Researcher: The target is an N-acetyltransferase from the Bacteroidota/Chlorobiota group, possibly just one domain of it: MAKSETIINTERLQLREIVDSDLENIFNGLSNEDVTKYYAVSFSSLEETKTQMEWYKNLRHEKTGIWWAICSKDHQIFYGAIGYNDLDQEHQKAEIGFWLLPQFWRQGFIKEALSPVIDYGFTILNLHRIEAFVESGNEASSRMLKSKSFNYEGTLRECELKSNHFISLDVFAKINQSTS

The starting minibinder has 71 residues: MLEEFLKEKGLEFELDGEELVIRKGDKEVEARYHEDPDMKTFIYIDPEENIEQYFVPAKEFVDQIDELLSR

Structure prediction before any mutation:
């Protein structure tokens, strides 16, 4: 079986394939209430987190998405993750998602990682439309997306049940302009 | 910046559209140059490992290519 891996190198970051040895870092992030406050999934144990690790492996095989670990250039520090869900090759669209461990917030790492991941989506994945769903009230994520030229398209009112209350999702999208 | 870094390493190159060919002696590598609206970016496939590498910093791209062509 031939393997193809994509590595994205930026000024401070290397985005690499998520591997089994990332289990503890993934658990630390997706079990942290500050990270999961505005994120769709959370895990309460390392054992539960193994299902997420299998999901990452299956994305490439099933062609339903791709996720990277956001790391320092020397690979000594794991900062978080970024990637695409719900890759739809017929309609050339996908949903982008990202998170960082809280100690690495406000250092510009998402801003730095986001641009090349968006470009990868348009140029390598051949996407026409990249979507993002942001829980209403998450102003930091909304400002980040607008800074990358995502356009607000509306709010899905009370569309998701989370911790015994319904939340609304703000819809943002960026359209590939290279075809015009 | 790209041309300047390439010249500093003594690398010859041709760019035609998005196709970039870089040479040192009798060795060469093919890469794709793609313009991101916010930055210029470079994509190549490592022929020995079948790993696609994507570079935002031109200097890092050139350093990696020079290393590859010097093997």
């Amino acid at each position: 079986m031939a393997k193809s891996e994509t590595i994205i190198n930026t000024e401070r970051l290397q985005l690499r394939e998520i591997v089994d040895s990332d289990l503890e870092n993934i658990f630390n992030g997706l079990s942290n209430e500050d990270v999961t406050k505005y994120y769709a999934v959370s895990f309460s144990s390392l054992e539960e987190t193994k299902t997420q690790m299998e999901w990452y492996k299956n994305l490439r095989h099933e062609k339903t998405g791709i996720w990277w670990a956001i790391c320092s250039k020397d690979h000594q520090i794991f900062y978080g993750a970024i990637g695409y869900n719900d890759l739809d090759q017929e309609h050339q669209k996908a949903e982008i998602g990202f998170w960082l461990l809280p100690q690495f917030w406000r250092q510009g790492f998402i801003k730095e990682a986001l641009s090349p991941v968006i470009d990868y989506g348009f140029t390598i994945l051949n996407l026409h439309r990249i979507e993002a769903f942001v829980e209403s009230g998450n102003e930091a994520s909304s400002r980040m997306l607008k800074s990358k030229s995502f356009n607000y398209e509306g709010t899905l009112r009370e569309c998701e049940l989370k911790s015994n209350h319904f939340i609304s999702l703000d819809v943002f999208a960026k359209i590939n302009q290279s075809t015009s | 910046m790209l041309e300047e870094f390439l010249k500093e390493k003594g690398l010859e190159f041709e760019l035609d559209g998005e196709e970039l060919v870089i040479r040192k002696g009798d060795k060469e590598v093919e890469a794709r140059y793609h313009e991101d609206p916010d930055m210029k970016t470079f994509i190549y496939i490592d022929p020995e490992e079948n790993i696609e590498q994507y570079f935002v910093p031109a200097k890092e791209f050139v350093d990696q290519i020079d290393e590859l062509l010097s093997r």

How does it sit?

Modeller: Structures and binding changes alike are computed by a model, not measured. The binder's fifth strand pairs with a target strand: binder E52, Y54 and the adjoining loop residue V56 form backbone hydrogen bonds along target E5, I7 and N9. Binder H34, M39 and Y54 meet a target helix around S115, P116, D119 and T123.

Researcher: What happens with R32V + D36N + E60V in the binder?

Modeller: R32, on the third strand, grazes target I124. Loop residue D36 lies near the similarly charged target D119, and E60, on the second helix, forms a salt bridge with target K73. The candidate underperforms in silico, with no reliable pose. Losing the bridge may outweigh any relief of repulsion, but the substitutions cannot be separated.

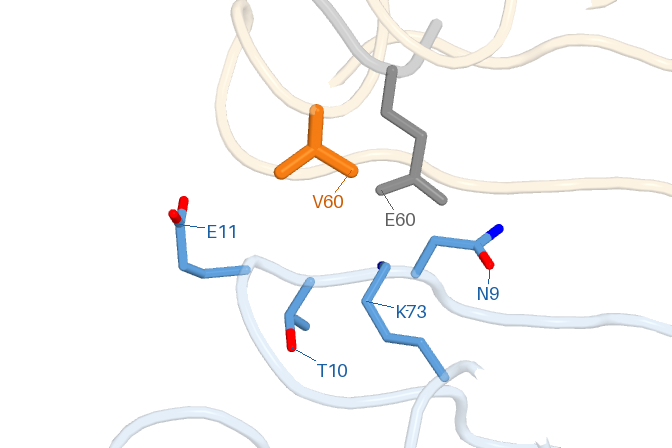
E60V near target N9, T10, E11 and K73, with the old side chain gray, the new one orange and target residues blue. These views use one predicted model apiece and draw its polar contacts as dashes; the discussion ignores those that don't recur across predictions.

Researcher: And I45Y?

Modeller: I45, on the fourth strand, has no lasting target contact. The modelled interface improves, making this the baseline. Y45 and binder N50 both now rest against target S4. The longer aromatic side chain probably bridges a gap isoleucine could not.

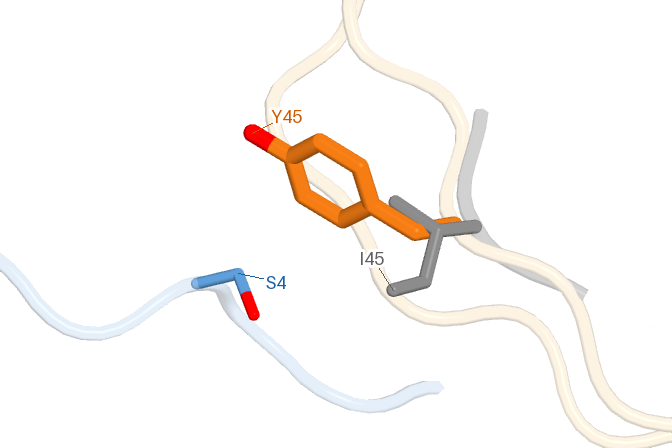
I45Y beside target S4.

Researcher: What about F55L + E60A?

Modeller: F55, on the pairing strand, lies against target N9, while E60 bridges to target K73. The predicted loss is large, and no dependable pose emerges. Removing either the flat ring or the charge could be responsible.

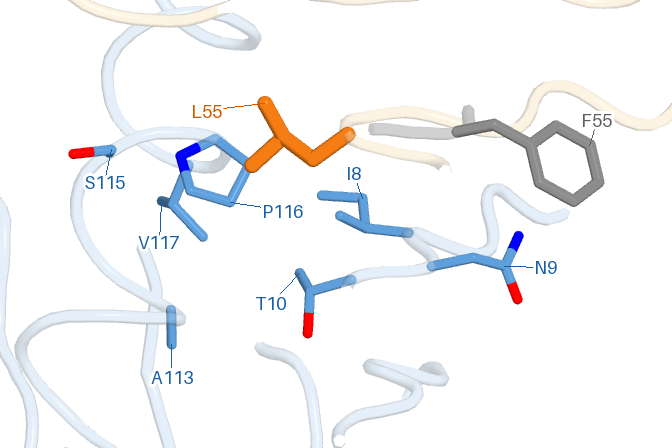
F55L, overlaid on the earlier pose, near target I8, N9, T10 and P116.

Researcher: How does E52L + Y54M + F55Y fare?

Modeller: Besides pairing through their backbones, E52 hydrogen-bonds to target T6, and Y54 contacts target I8, P116 and Y120 and hydrogen-bonds to P116 and D119. F55 covers target N9. The modelled interface deteriorates sharply, and the binder's placement becomes uncertain. Altering so much of the strand at once may unsettle it.

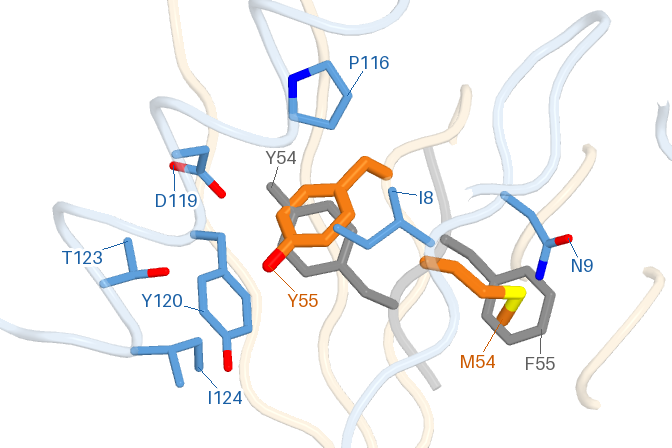
Y54M and F55Y near target I8, N9, P116, D119 and Y120.

Researcher: And I51V + E52L + F55Y?

Modeller: Along that strand, I51 touches target I7, E52 bonds to target T6, and F55 meets target N9. This is predicted to impair binding severely. Without a trustworthy pose, the contacts offer no explanation.

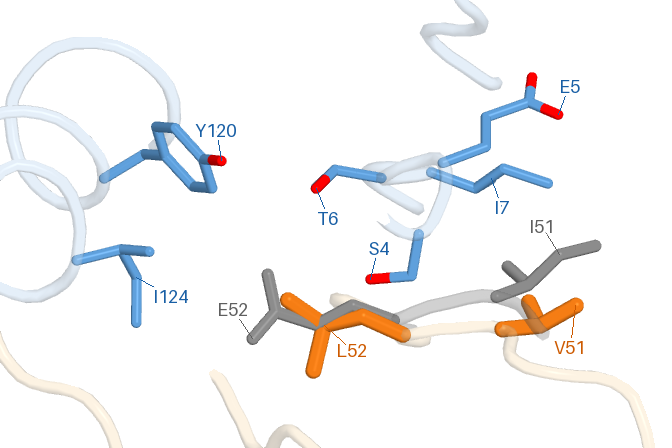
E52L and I51V, overlaid on the earlier pose, near target E5, T6, I7 and Y120.

Researcher: What does F55M + E60W do?

Modeller: It replaces the ring against target N9 and the acid facing target K73. The candidate underperforms badly in silico and finds no convincing pose. Methionine lacks a flat face and tryptophan cannot form a salt bridge, so either may contribute.

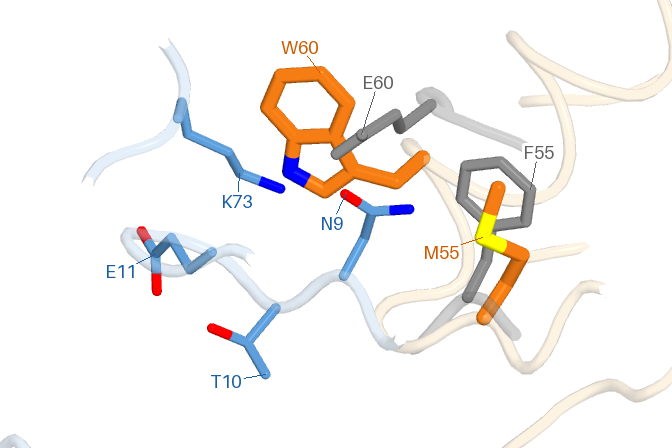
E60W and F55M near target N9, T10, E11 and K73.

Researcher: How about N50I + Q53R + P57K?

Modeller: N50 touches target S4 and bonds to the E5 backbone. Q53 contacts target I7 and hydrogen-bonds to N9, and loop residue P57 rests on target T10. The result is a predicted loss. I50 keeps the old contacts, K57 forms a salt bridge with target E11, and binder E52 gains a bond to target Y120. However, R53 loses the N9 bond and binder V56 leaves target P116, which suggests that peripheral gains cannot repay a looser centre.

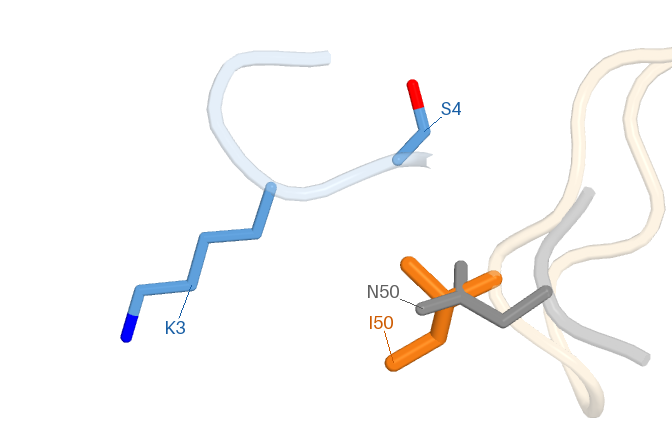
N50I beside target K3 and S4.

Researcher: And R32H alone?

Modeller: R32 only brushes target T123 and I124. The modelled interface deteriorates greatly, leaving no reliable pose. Such faint contacts don't explain that; arginine's charge or its role within the binder may matter.

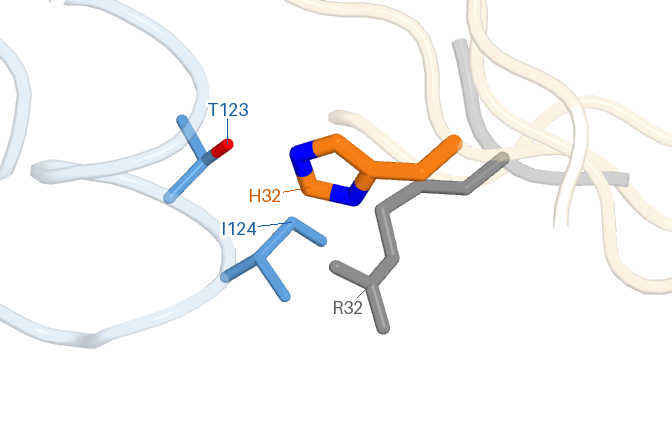
R32H near target T123 and I124.

Researcher: What comes of N50K + I51V + E52L?

Modeller: These residues begin the pairing strand, facing target S4 through I7, with E52 hydrogen-bonded to target T6. The candidate outperforms the baseline in silico and replaces it. K50 only skims target S4 and E5, V51 contacts target E5 and I7, and L52 lies against target T6 with its backbone pairing intact. Removing an acid and adding a base may suit the acidic target E5. The same V51 and L52 accompanied a large loss alongside F55Y, so context evidently matters.

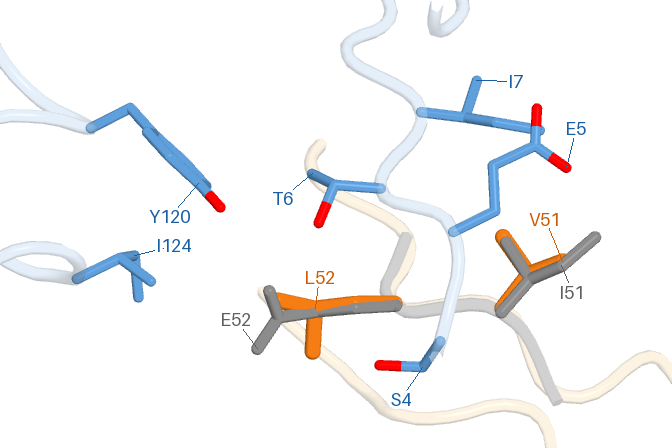
E52L and I51V near target E5, T6, I7 and Y120.

Researcher: What about Y54L?

Modeller: Y54 reaches from the paired strands to the target helix, touching target I8, P116, D119 and Y120 and hydrogen-bonding to D119. A large predicted loss follows, with no credible pose. Leucine's short, branched side chain may lack the reach or shape for this site.

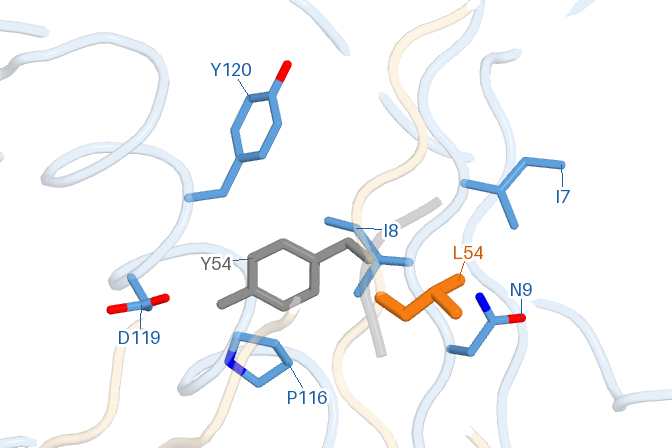
Y54L, overlaid on the earlier pose, near target I8, P116, D119 and Y120.

Researcher: And D36H + V56T + P57N?

Modeller: D36 sits near target D119. V56 bonds to the backbone of target N9 and touches T10 and P116, and P57 also meets target T10. The modelled interface is essentially unchanged, so the baseline stays. H36 hydrogen-bonds to target D119 and binder D38 to target S115, while T56 keeps the backbone bond and target P116. Contact with target T10 disappears and binder Y54 leaves target Y120, so gains and losses may cancel.

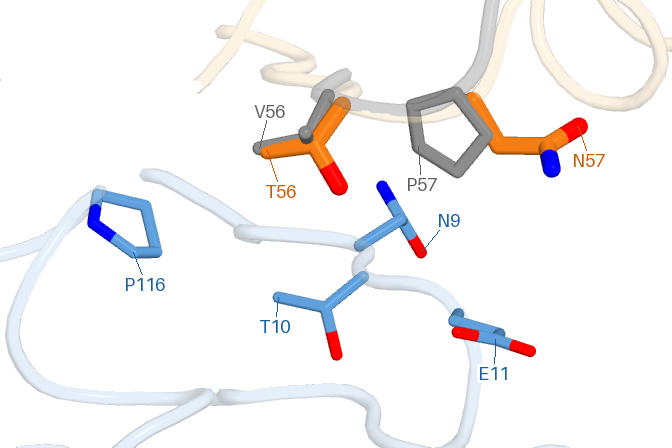
V56T and P57N near target N9, T10, E11 and P116.

Researcher: How does F55L + P57H do?

Modeller: F55 and P57 rest against target N9 and T10 respectively. The pair is predicted to impair binding greatly. L55 still touches target N9 and H57 reaches target E11, but binder Y54 loses a backbone bond to target N9 and its packing against D119, and binder V56 leaves target P116. The ring, the rigid proline or both may hold this stretch in place.

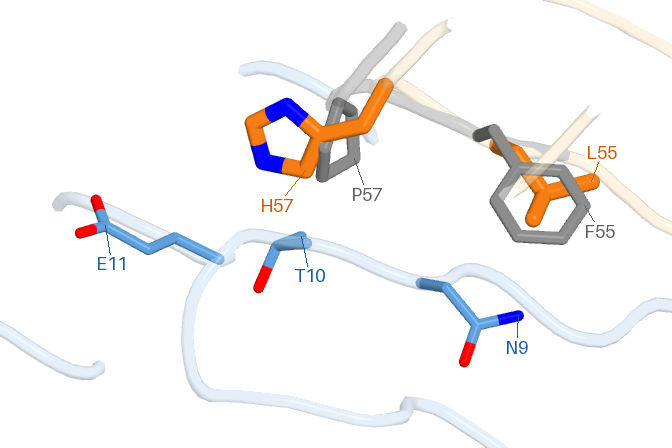
P57H and F55L near target N9, T10 and E11.

Researcher: What of K50Y + L52Y + E60N?

Modeller: K50 grazes target S4 and E5, L52 pairs with the target strand and touches T6, and E60 bridges to target K73. The candidate falls far short in silico, without a dependable pose. The tyrosines might crowd the strand, and the salt bridge is again removed.

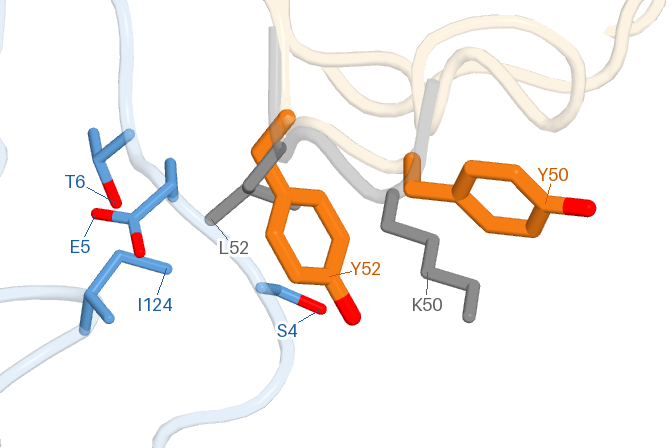
L52Y and K50Y near target S4, E5, T6 and I124.

Researcher: And F55E + V56N?

Modeller: F55 covers target N9, while V56 bonds to that residue's backbone and touches target T10 and P116. The modelled interface deteriorates steeply, and the pose is unresolved. Both replacements are strongly polar and probably pack poorly here.

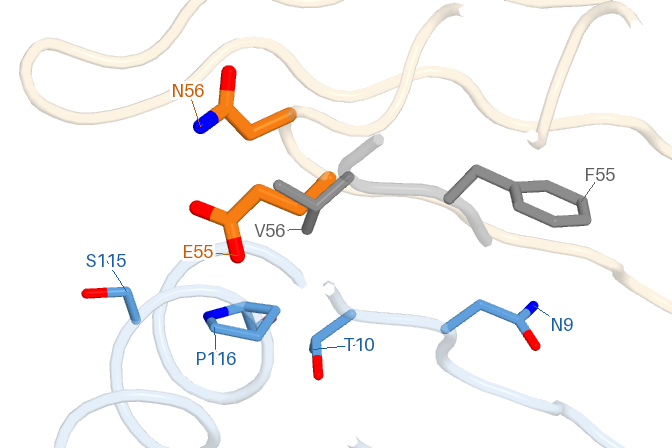
F55E and V56N, overlaid on the earlier pose, near target N9, T10, S115 and P116.

Researcher: What happens with M39V + Y54M + V56T?

Modeller: Loop residue M39 contacts target S115, P116 and D119. Y54 lies among target I8, P116 and Y120 and bonds to D119, and V56 touches target T10 and P116. This is a predicted gain and becomes the baseline. V39 keeps target S115, T56 keeps target P116, and M54 preserves the tyrosine's packing and backbone bonds. Binder H34 and T41 now hydrogen-bond to target D119, perhaps replacing the tyrosine's hydroxyl. Unbranched methionine may fit where leucine did not, although its earlier appearance came with a large loss and no substitution earns sole credit.

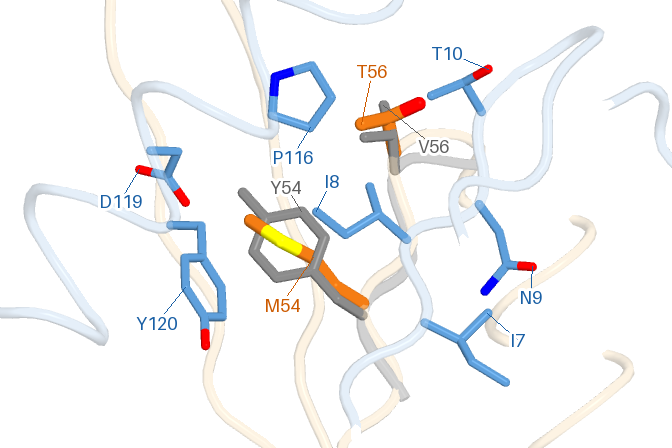
Y54M and V56T near target I8, N9, P116, D119 and Y120.

Researcher: And D36G + F55Y?

Modeller: D36 still sits near the acidic target D119, and F55 against target N9. The pair is predicted to improve binding and is carried forward. G36 has no stable target contact, and Y55 keeps a ring against target N9, though binder H34 and L52 lose some packing. Relief of repulsion is a plausible cause, but it is not isolated. Since F55Y also appeared in large losses, tyrosine may simply be tolerated in this setting.

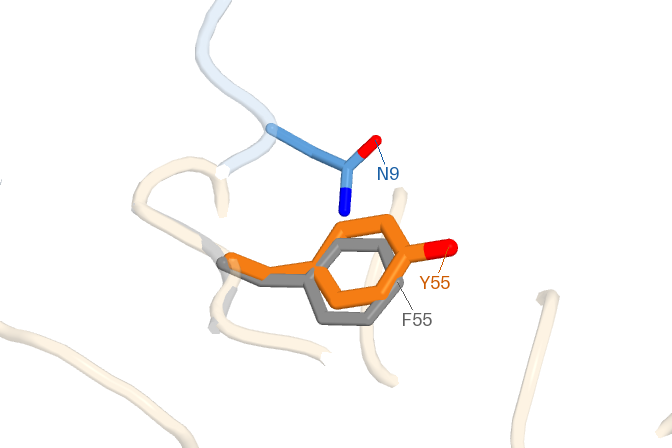
F55Y beside target N9.

Researcher: What about T56I?

Modeller: T56 bonds to the backbone of target N9 and touches P116. The candidate underperforms heavily in silico. I56 keeps both contacts and adds target T10, but binder M54 leaves target P116 and gains T6, while binder I43 leaves target I124. Valine was accommodated here, so isoleucine's extra bulk is a likelier cause than its hydrophobicity.

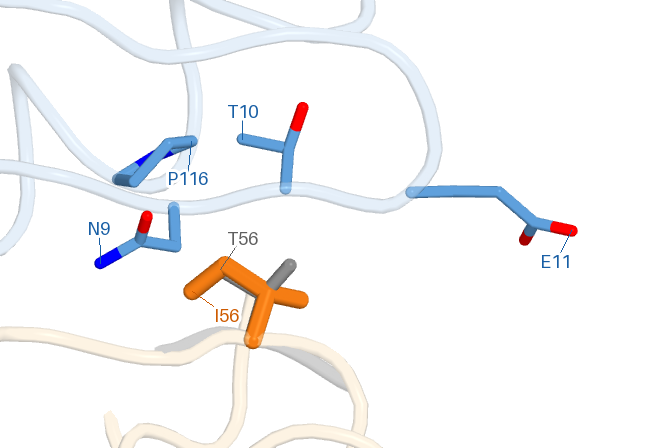
T56I near target N9, T10, E11 and P116.

Researcher: Which design is best overall?

Modeller: The one carrying D36G + M39V + I45Y + N50K + I51V + E52L + Y54M + F55Y + V56T. It far outperforms the start in silico, with a confidently predicted interface: MLEEFLKEKGLEFELDGEELVIRKGDKEVEARYHEGPDVKTFIYYDPEEKVLQMYTPAKEFVDQIDELLSR

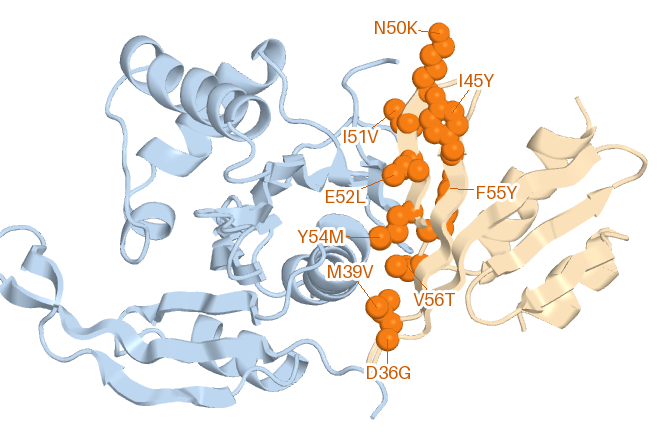
The final complex, with the target pale blue, the binder pale orange and side chains that differ from the start as orange spheres.

Researcher: So what does this target want from a binder?

Modeller: The predictions favor backbone pairing from binder positions 52, 54 and 56 to target E5, I7 and N9. They favor leucine at 52, methionine or tyrosine at 54 to reach target I8, P116 and Y120, an aromatic ring at 55, and compact threonine or valine at 56. Around that core, they favor hydrogen-bonding partners for target D119, such as binder H34 and T41, and possibly no acid at 36. Tyrosine at 45 helps, though its contact does not persist in the final design.

They also support keeping binder R32, Q53, P57 and the E60 bridge to target K73, although of these only R32 was changed alone. The clearest things to avoid are histidine at 32, leucine at 54 and isoleucine at 56, and every candidate without a ring at 55 showed a large predicted loss.